# Fitting a minibinder to a Carnobacterium NUDIX domain protein

How do you grip a surface where greasy side chains lie among charged and polar ones? A binder must cover the former without stranding the latter away from water. That is the problem for our 71-residue helical minibinder, whose target is a NUDIX domain protein from Carnobacterium. Every structure and outcome here is computed, and none comes from an assay.

The target: MKKNGIAIIERKIGNQKFILIQEKAIGTPDEKGLLELPSGEIKEDEQAIEALKREVKAMTGLSITTIQTDNDEAFFETKTLEMTEMIHFQTYICEATGVHLTKSDQYKNIRWISLGVLKKWLQTPEKIANHHFDVLTKYTEQCHSK

The starting binder: SEEALEIILSLFNQDDEDSMEVLEDIARELEAAVRAKEASGGGSGEERRELRLERMILRRMRAYIRRRQAQ

Folding the sequences together gives this model.
């Protein structure tokens, strides 16, 4: 079973949180413009944090400094059948440093968004990559549990 | 302050309403932070330099937001 790491990269300004989102540039008209979190493969002999540090740096130019865990567990986990194999997705809430964002050719935009904008996007679920919708929904609910 | 600048840079050249909303959210937080620092007064040389930078960033953000809203 293949493993993929997903990063919710947070930053705070005052009392507000911002997360990093990428917009797909490649694919069919239905795939083009879909919003997704930075993600990448976790190799067979690799820890999730090692994979996320490598993949986030390559994908965004940012260097992860902190990964939040609760008893060494991911923030969110799913298993999905894609083509002929099961993929185990593990999502971690992270902090990162860096001032210059770089993007791969697979993405049209890479940008920070506020929780307010994220909630608006979640009301239009067709804009969000399929397996990222549930994790982002849980994330916003946790940020509002007061 | 470095984090705020990076977020702002990621939003430059974005023309949609959502990017403008994020910029407005940042401007409100920076304004509140600047006002709190001004109200407490005093500080080290580095603290004063940071406040001056934050004021400059806020002024430029407001000018940018006004220009985009006028279009």
């Amino acid at each position: 079973m293949k493993k993929n790491g997903i990063a919710i990269i947070e930053r705070k300004i005052g009392n507000q949180k911002f997360i990093l989102i990428q917009e797909k540039a490649i694919g069919t008209p239905d795939e083009k413009g879909l919003l997704e979190l930075p993600s990448g493969e976790i190799k067979e002999d690799e820890q999730a944090i090692e994979a996320l540090k490598r993949e986030v740096k390559a994908m965004t130019g940012l260097s992860i400094t902190t990964i939040q865990t609760d008893n060494d567990e991911a923030f969110f986990e799913t298993k999905t059948l894609e083509m002929t194999e099961m993929i185990h997705f593990q999502t971690y809430i992270c902090e990162a440093t860096g001032v210059h964002l770089t993007k791969s050719d697979q993405y049209k935009n890479i940008r920070w968004i506020s929780l307010g904008v994220l909630k608006k996007w979640l009301q239009t679920p067709e804009k969000i990559a399929n397996h990222h919708f549930d994790v982002l929904t849980k994330y916003t609910e946790q940020c509002h549990s007061k | 302050s470095e984090e705020a600048l990076e977020i702002i840079l990621s939003l430059f050249n974005q023309d949609d309403e959502d990017s403008m909303e994020v910029l407005e959210d940042i401007a409100r937080e920076l304004e509140a932070a600047v006002r709190a620092k001004e109200a407490s007064g005093g500080g080290s040389g580095e603290e004063r330099r940071e406040l001056r930078l934050e004021r400059m960033i806020l002024r430029r953000m407001r000018a940018y937001i006004r220009r985009r809203q006028a279009q």

Each round edits the best binder so far, the parent sequence. At the outset, the model cannot place it reliably on the target.

## Round 1: Ile26Tyr

We begin in the binder's second helix, where Ile26 has no dependable contacts. Introduced into the parent sequence, Ile26Tyr produces a predicted loss in binding. The placement stays uncertain, so we cannot say why.

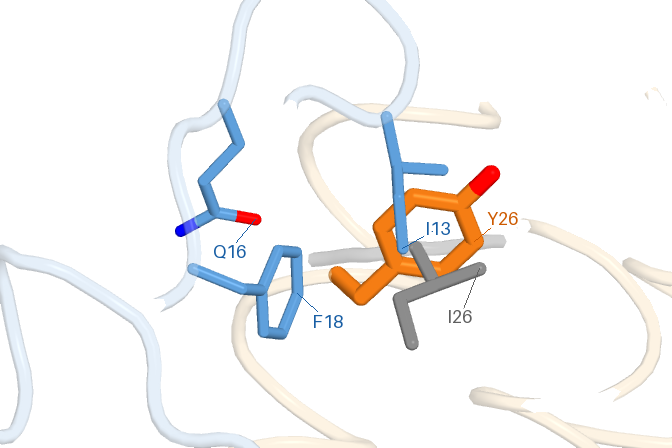
Ile26Tyr near target Ile13, Gln16 and Phe18, with the old side chain gray, the new one orange and target residues blue. Here and below, any dashes link polar atoms that lie close in one sampled model; the description keeps to bonds found in a majority of the models.

## Round 2: Glu6Leu and Glu21Gly

Next come glutamates in the first and second helices, neither with known partners. Following Glu6Leu and Glu21Gly, the target is expected to be bound less well. No clear pose emerges; glycine may weaken the helix, but we cannot separate the edits.

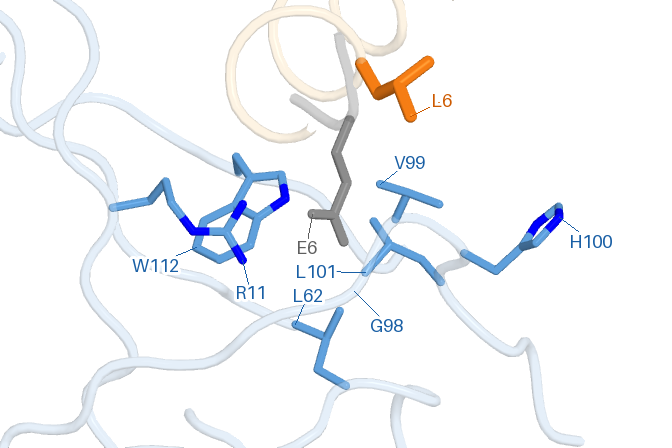
Glu6Leu near target Arg11, Val99, Leu101 and Trp112.

## Round 3: Glu6Leu and Asp25Tyr

Now Glu6Leu accompanies Asp25Tyr in the second helix, again with no contacts to guide us. If these are engineered into the binder, the target should find it a looser partner. Docking remains unresolved, and both setbacks involving Leu6 include another edit.

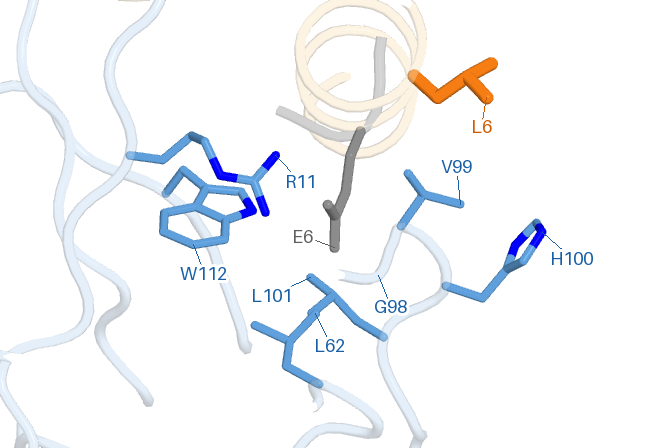
Glu6Leu beside target Arg11, Val99, Leu101 and Trp112.

## Round 4: Leu11Tyr, Asp16Gln and Asp18Ser

These edits span the first helix, the following loop and the second helix, all still unplaced. Together they produce a computed loss in binding. Removing acidic groups might matter, but without a trustworthy pose that is a guess.

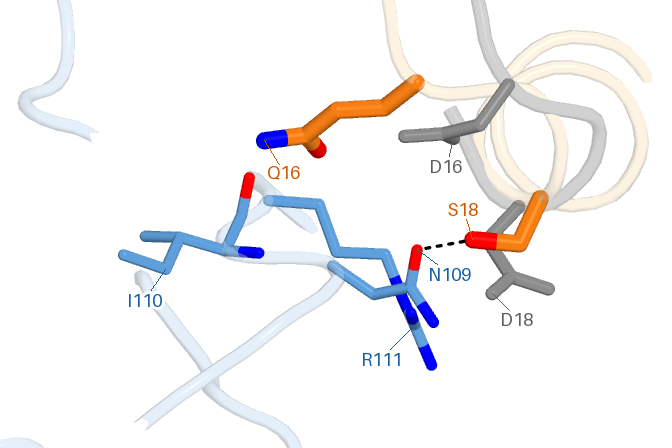
Asp18Ser and Asp16Gln near target Asn109, Ile110 and Arg111, with the old binder laid onto the new pose.

## Round 5: Ile26Leu

We return to Ile26, still without established partners. Following Ile26Leu, the target is predicted to be bound better. A credible pose appears, with Leu26 against target Ile13 and Phe18. Leucine favors helices more than isoleucine and is smaller than tyrosine, which may let it settle onto this hydrophobic patch. We keep it.

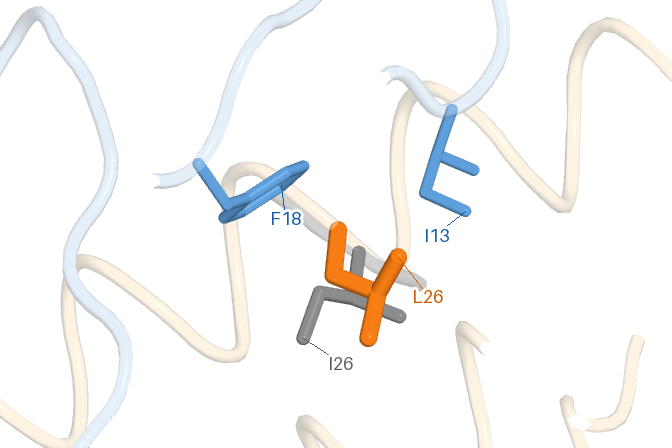
Ile26Leu with target Ile13 and Phe18.

## Round 6: Leu11Arg and Leu30Tyr

The binder's Leu11 rests against target Arg111, while Leu30, in the second helix, grazes target Ile13. With both replaced, the modelled target finds a far looser partner. The pose dissolves. Arginine beside arginine could repel, or tyrosine could crowd the interface.

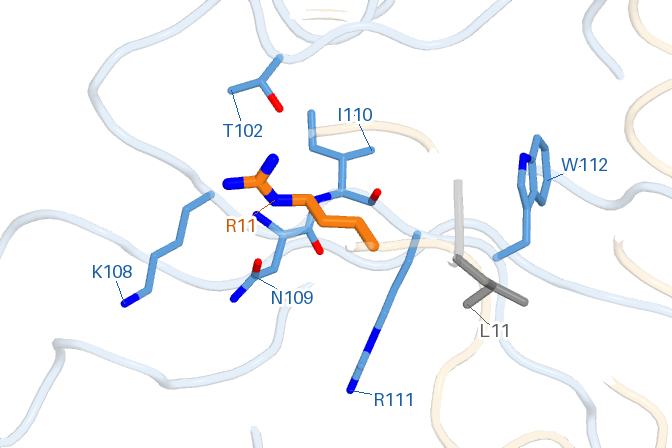
Leu11Arg near target Asn109, Ile110, Arg111 and Trp112.

## Round 7: Glu3Asp and Ser10Asn

In the first helix, Glu3 leans on target Arg11; Ser10 touches target Arg111 and hydrogen-bonds to the Trp112 backbone. Introduced together, Glu3Asp and Ser10Asn produce a large predicted gain in binding.

Asp3 now forms a salt bridge with Arg11, and Asn10 bonds to the backbones of both Ile110 and Trp112. An amide can donate and accept hydrogen bonds, which plausibly suits this exposed strand. The binder's Ala4 and Glu6 also gain contacts, while Leu11, Glu21 and Val22 lose some. Both edits stay and share the credit.

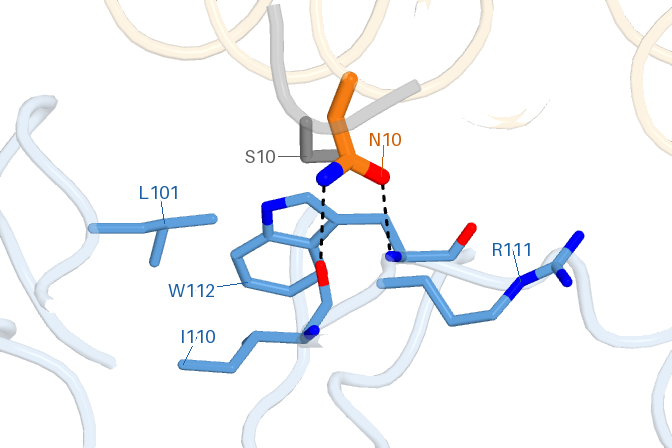
Ser10Asn with target Leu101, Ile110, Arg111 and Trp112.

## Round 8: Ile7Val and Asp25Ser

The binder's Ile7 nestles among target Arg11, Ile13, Phe18 and Trp112, and Asp25 brushes target Gln16. Following Ile7Val and Asp25Ser, we expect the target to be bound better.

Val7 keeps those neighbors, Ser25 hydrogen-bonds to Gln16, and binder Leu11 reaches target Phe18, although binder Gln14 and Glu21 lose polar links. Perhaps the smaller valine lets the helix seat better, or perhaps the new bond helps. Both edits go forward.

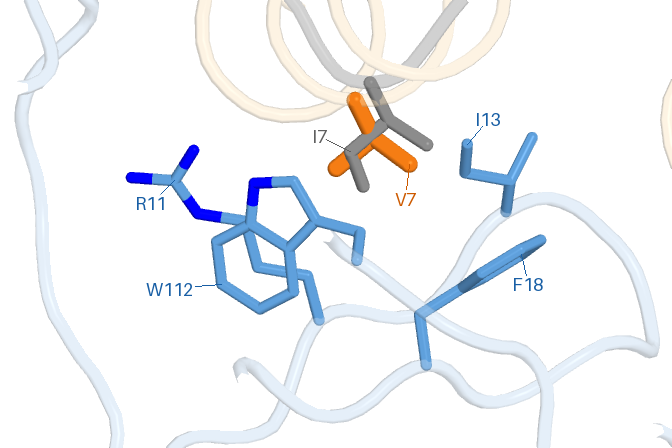
Ile7Val among target Arg11, Ile13, Phe18 and Trp112.

## Round 9: Ser25Glu and Met61Ile

Ser25 holds that bond to target Gln16; Met61, in the third helix, has no lasting target contact. If Ser25Glu and Met61Ile are engineered in, the target should find a tighter partner.

Glu25 retains the bond and Ile61 stays off the interface. Binder Glu29 now also bonds to Gln16, giving up the target's Asn15 backbone, and Glu21 regains a salt bridge with target Lys120. Glutamate's greater helix preference may contribute. We keep both edits.

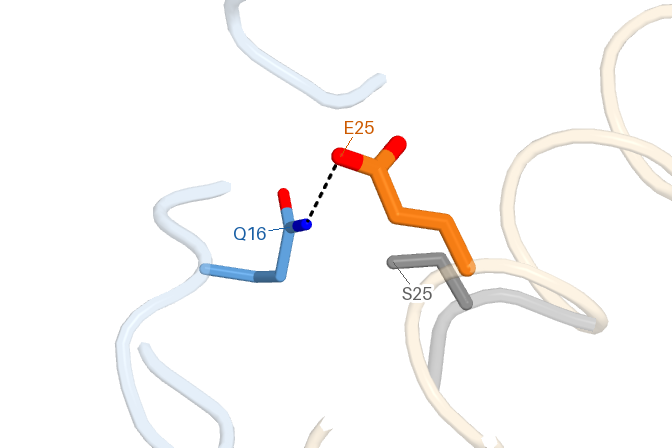
Ser25Glu with target Gln16.

## Round 10: Met20Val

Met20, in the second helix, makes no persistent contact with the target. Met20Val produces essentially no net change in predicted binding. Valine makes none either, which probably explains the indifference, and the parent sequence stands.

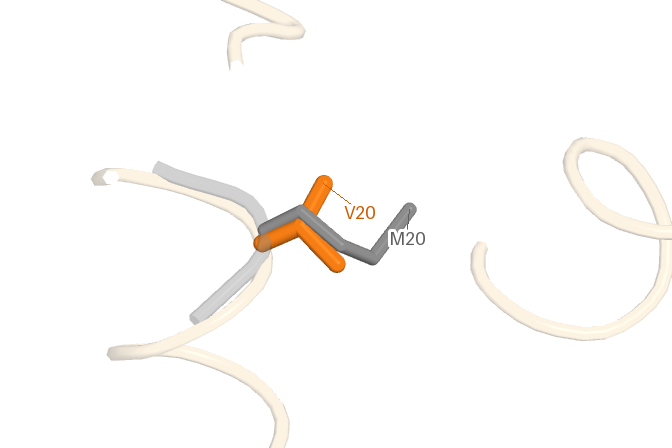
Met20Val, with no target residue close enough to be drawn.

## Round 11: Gln14Leu and Ile57Phe

Gln14, in the first helix, hydrogen-bonds to target Asn109 and lies against Arg111; Ile57, in the third, skims target Ile13. Following both edits, the target is predicted to be bound far worse. The pose becomes unreliable. Leucine cannot supply glutamine's hydrogen bond, and phenylalanine might disturb the helical bundle; either could be responsible.

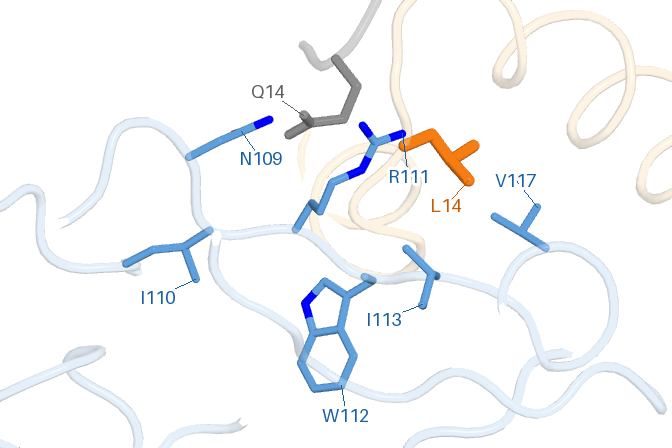
Gln14Leu near target Asn109, Arg111 and Trp112, with the variant laid onto the earlier design's pose.

## Round 12: Glu6Ala and Phe12Ile

The binder's Glu6 pairs with target Arg11, bonds to Trp112, and touches Val99 and Leu101. Phe12, on the same helix, has no regular target partner. With Glu6Ala and Phe12Ile, the modelled target finds a roughly unchanged partner.

Ala6 keeps only Val99, but binder Asp3 adds hydrogen bonds to target Arg11 and Gly98. Losses and gains may cancel. Neither edit is retained.

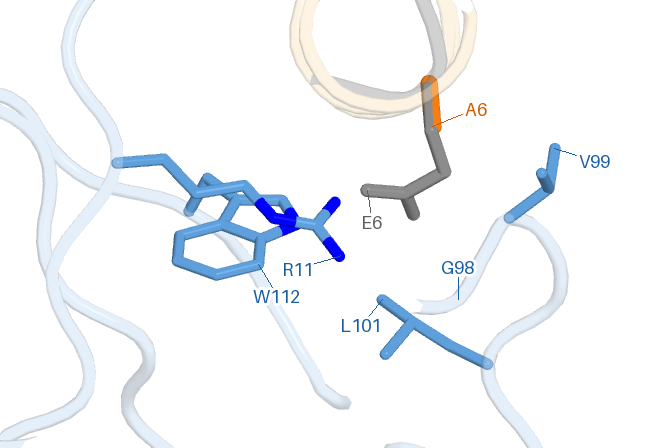
Glu6Ala with target Arg11, Val99, Leu101 and Trp112.

## Round 13: Phe12Ile, Val22Thr and Met56Glu

Val22, in the second helix, touches target Phe18 and Ser114, whereas Phe12 and the third helix's Met56 lie off the interface. Together, these three edits produce a predicted gain in binding.

Thr22 keeps only Phe18, and Ile12 and Glu56 stay uninvolved. Asp3's extra bonds reappear, hinting that Phe12Ile, common to both rounds, adjusts the first helix indirectly. No edit is tested alone, and all three go forward.

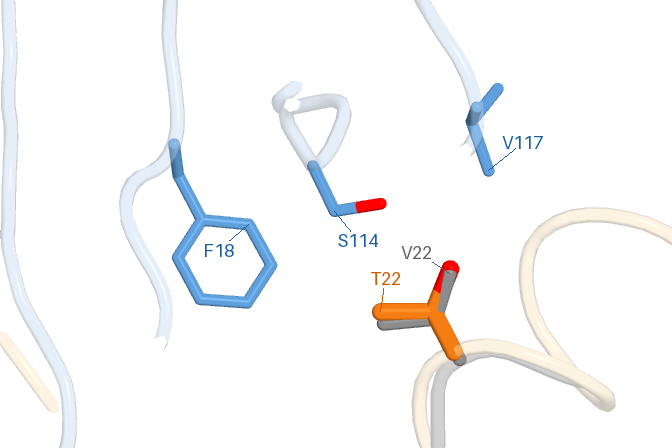
Val22Thr near target Phe18, Ser114 and Val117.

## Round 14: Asp3Gln

Asp3 now holds target Arg11 by a salt bridge and a backbone hydrogen bond, touches Thr97, and bonds to the Gly98 backbone. Following Asp3Gln, the target is expected to be bound about as well.

Gln3 merely rests against Arg11. The contacts do not explain this tolerance, though exposed polar bonds often gain little over bonds to water. The parent sequence keeps Asp3.

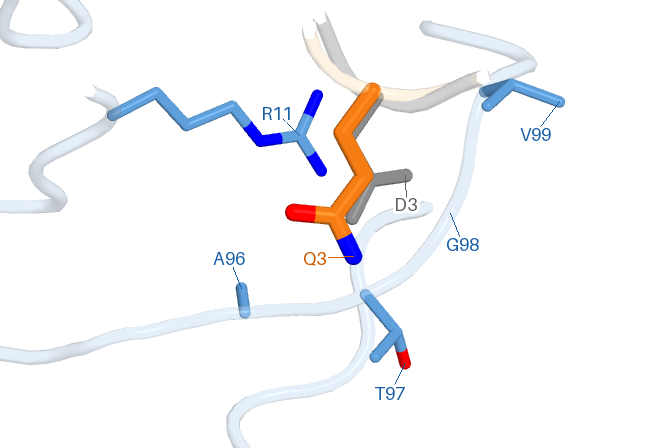
Asp3Gln with target Arg11, Thr97 and Gly98.

## Round 15: Leu26Phe and Glu29Tyr

Leu26 now lies against target Ile13 and Gln16, and Glu29 against Gln16. If both become aromatic, the target should find a much looser partner.

Phe26 retains only Ile13, while Tyr29 shifts to target Gly14 and Asn15. Binder Asp3 and Ile8 lose contacts too, suggesting that the rings displace the binder. That fits the earlier result for Tyr26, although Tyr29 may share the blame.

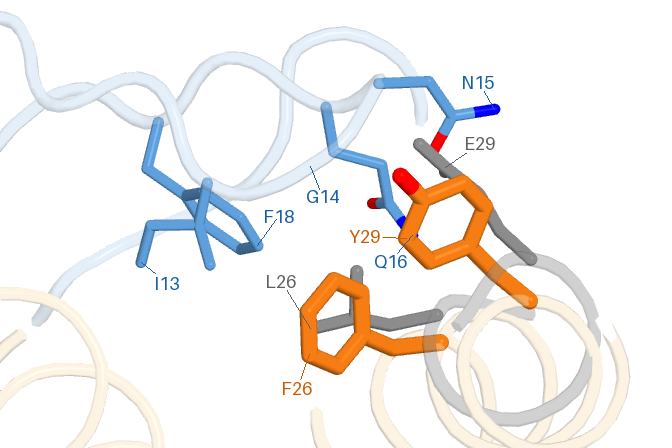
Leu26Phe and Glu29Tyr near target Ile13, Gly14, Asn15, Gln16 and Phe18.

## Round 16: Glu2Val, Val7Glu and Glu29Ser

The binder's Glu2 just reaches target Val99, Val7 sits among Arg11, Ile13, Phe18 and Trp112, and Glu29 meets Gln16. Introduced together, the edits produce a large computed loss in binding. No dependable pose survives. Burying a charge at position 7 is the likeliest cause, though it is not isolated.

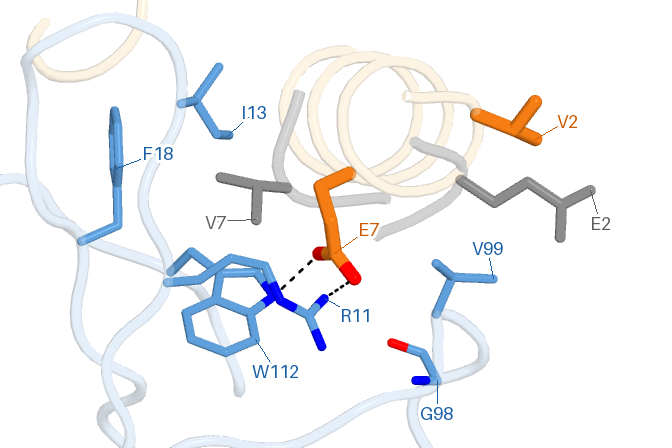
Val7Glu and Glu2Val near target Arg11, Ile13, Phe18, Val99 and Trp112.

## What this target wants

The best design comes from round 13, with a confidently modelled interface and far better predicted binding than the start.

Its sequence: SEDALEVILNLINQDDEDSMETLEELARELEAAVRAKEASGGGSGEERRELRLEREILRRIRAYIRRRQAQ

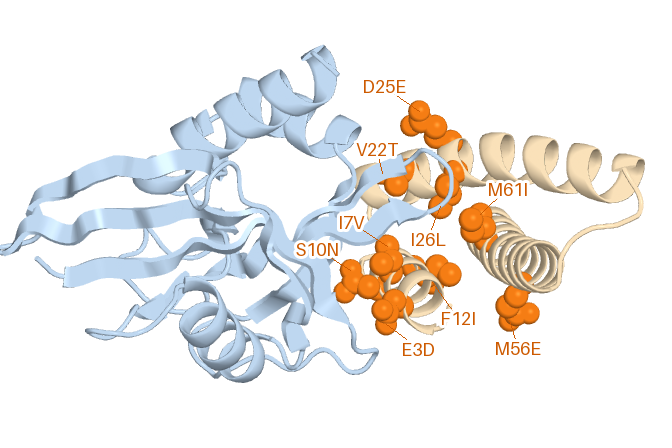
The final complex, with the target pale blue, the binder pale orange and side chains that differ from the start as orange spheres.

The predictions favor modest aliphatic side chains over the target's Ile13, Phe18 and Trp112 patch: binder Val7 and Leu26, supported by Ala4, Ile8 and Leu11.

Around that center, they favor polar partners. Binder Asn10 bonds to the target's Ile110 and Trp112 backbones, and Gln14 to Asn109. Acidic groups meet the target's positive charges: Asp3 and Glu6 at Arg11, Asp16 at Arg111, and Asp18 and Glu21 at Lys120. Not every pairing appears essential, since position 3 tolerates glutamine.

The predictions argue against aromatic rings at binder position 26. More tentatively, because these edits came with others, they also disfavor charge at 7, arginine at 11 and a hydrophobic residue at 14.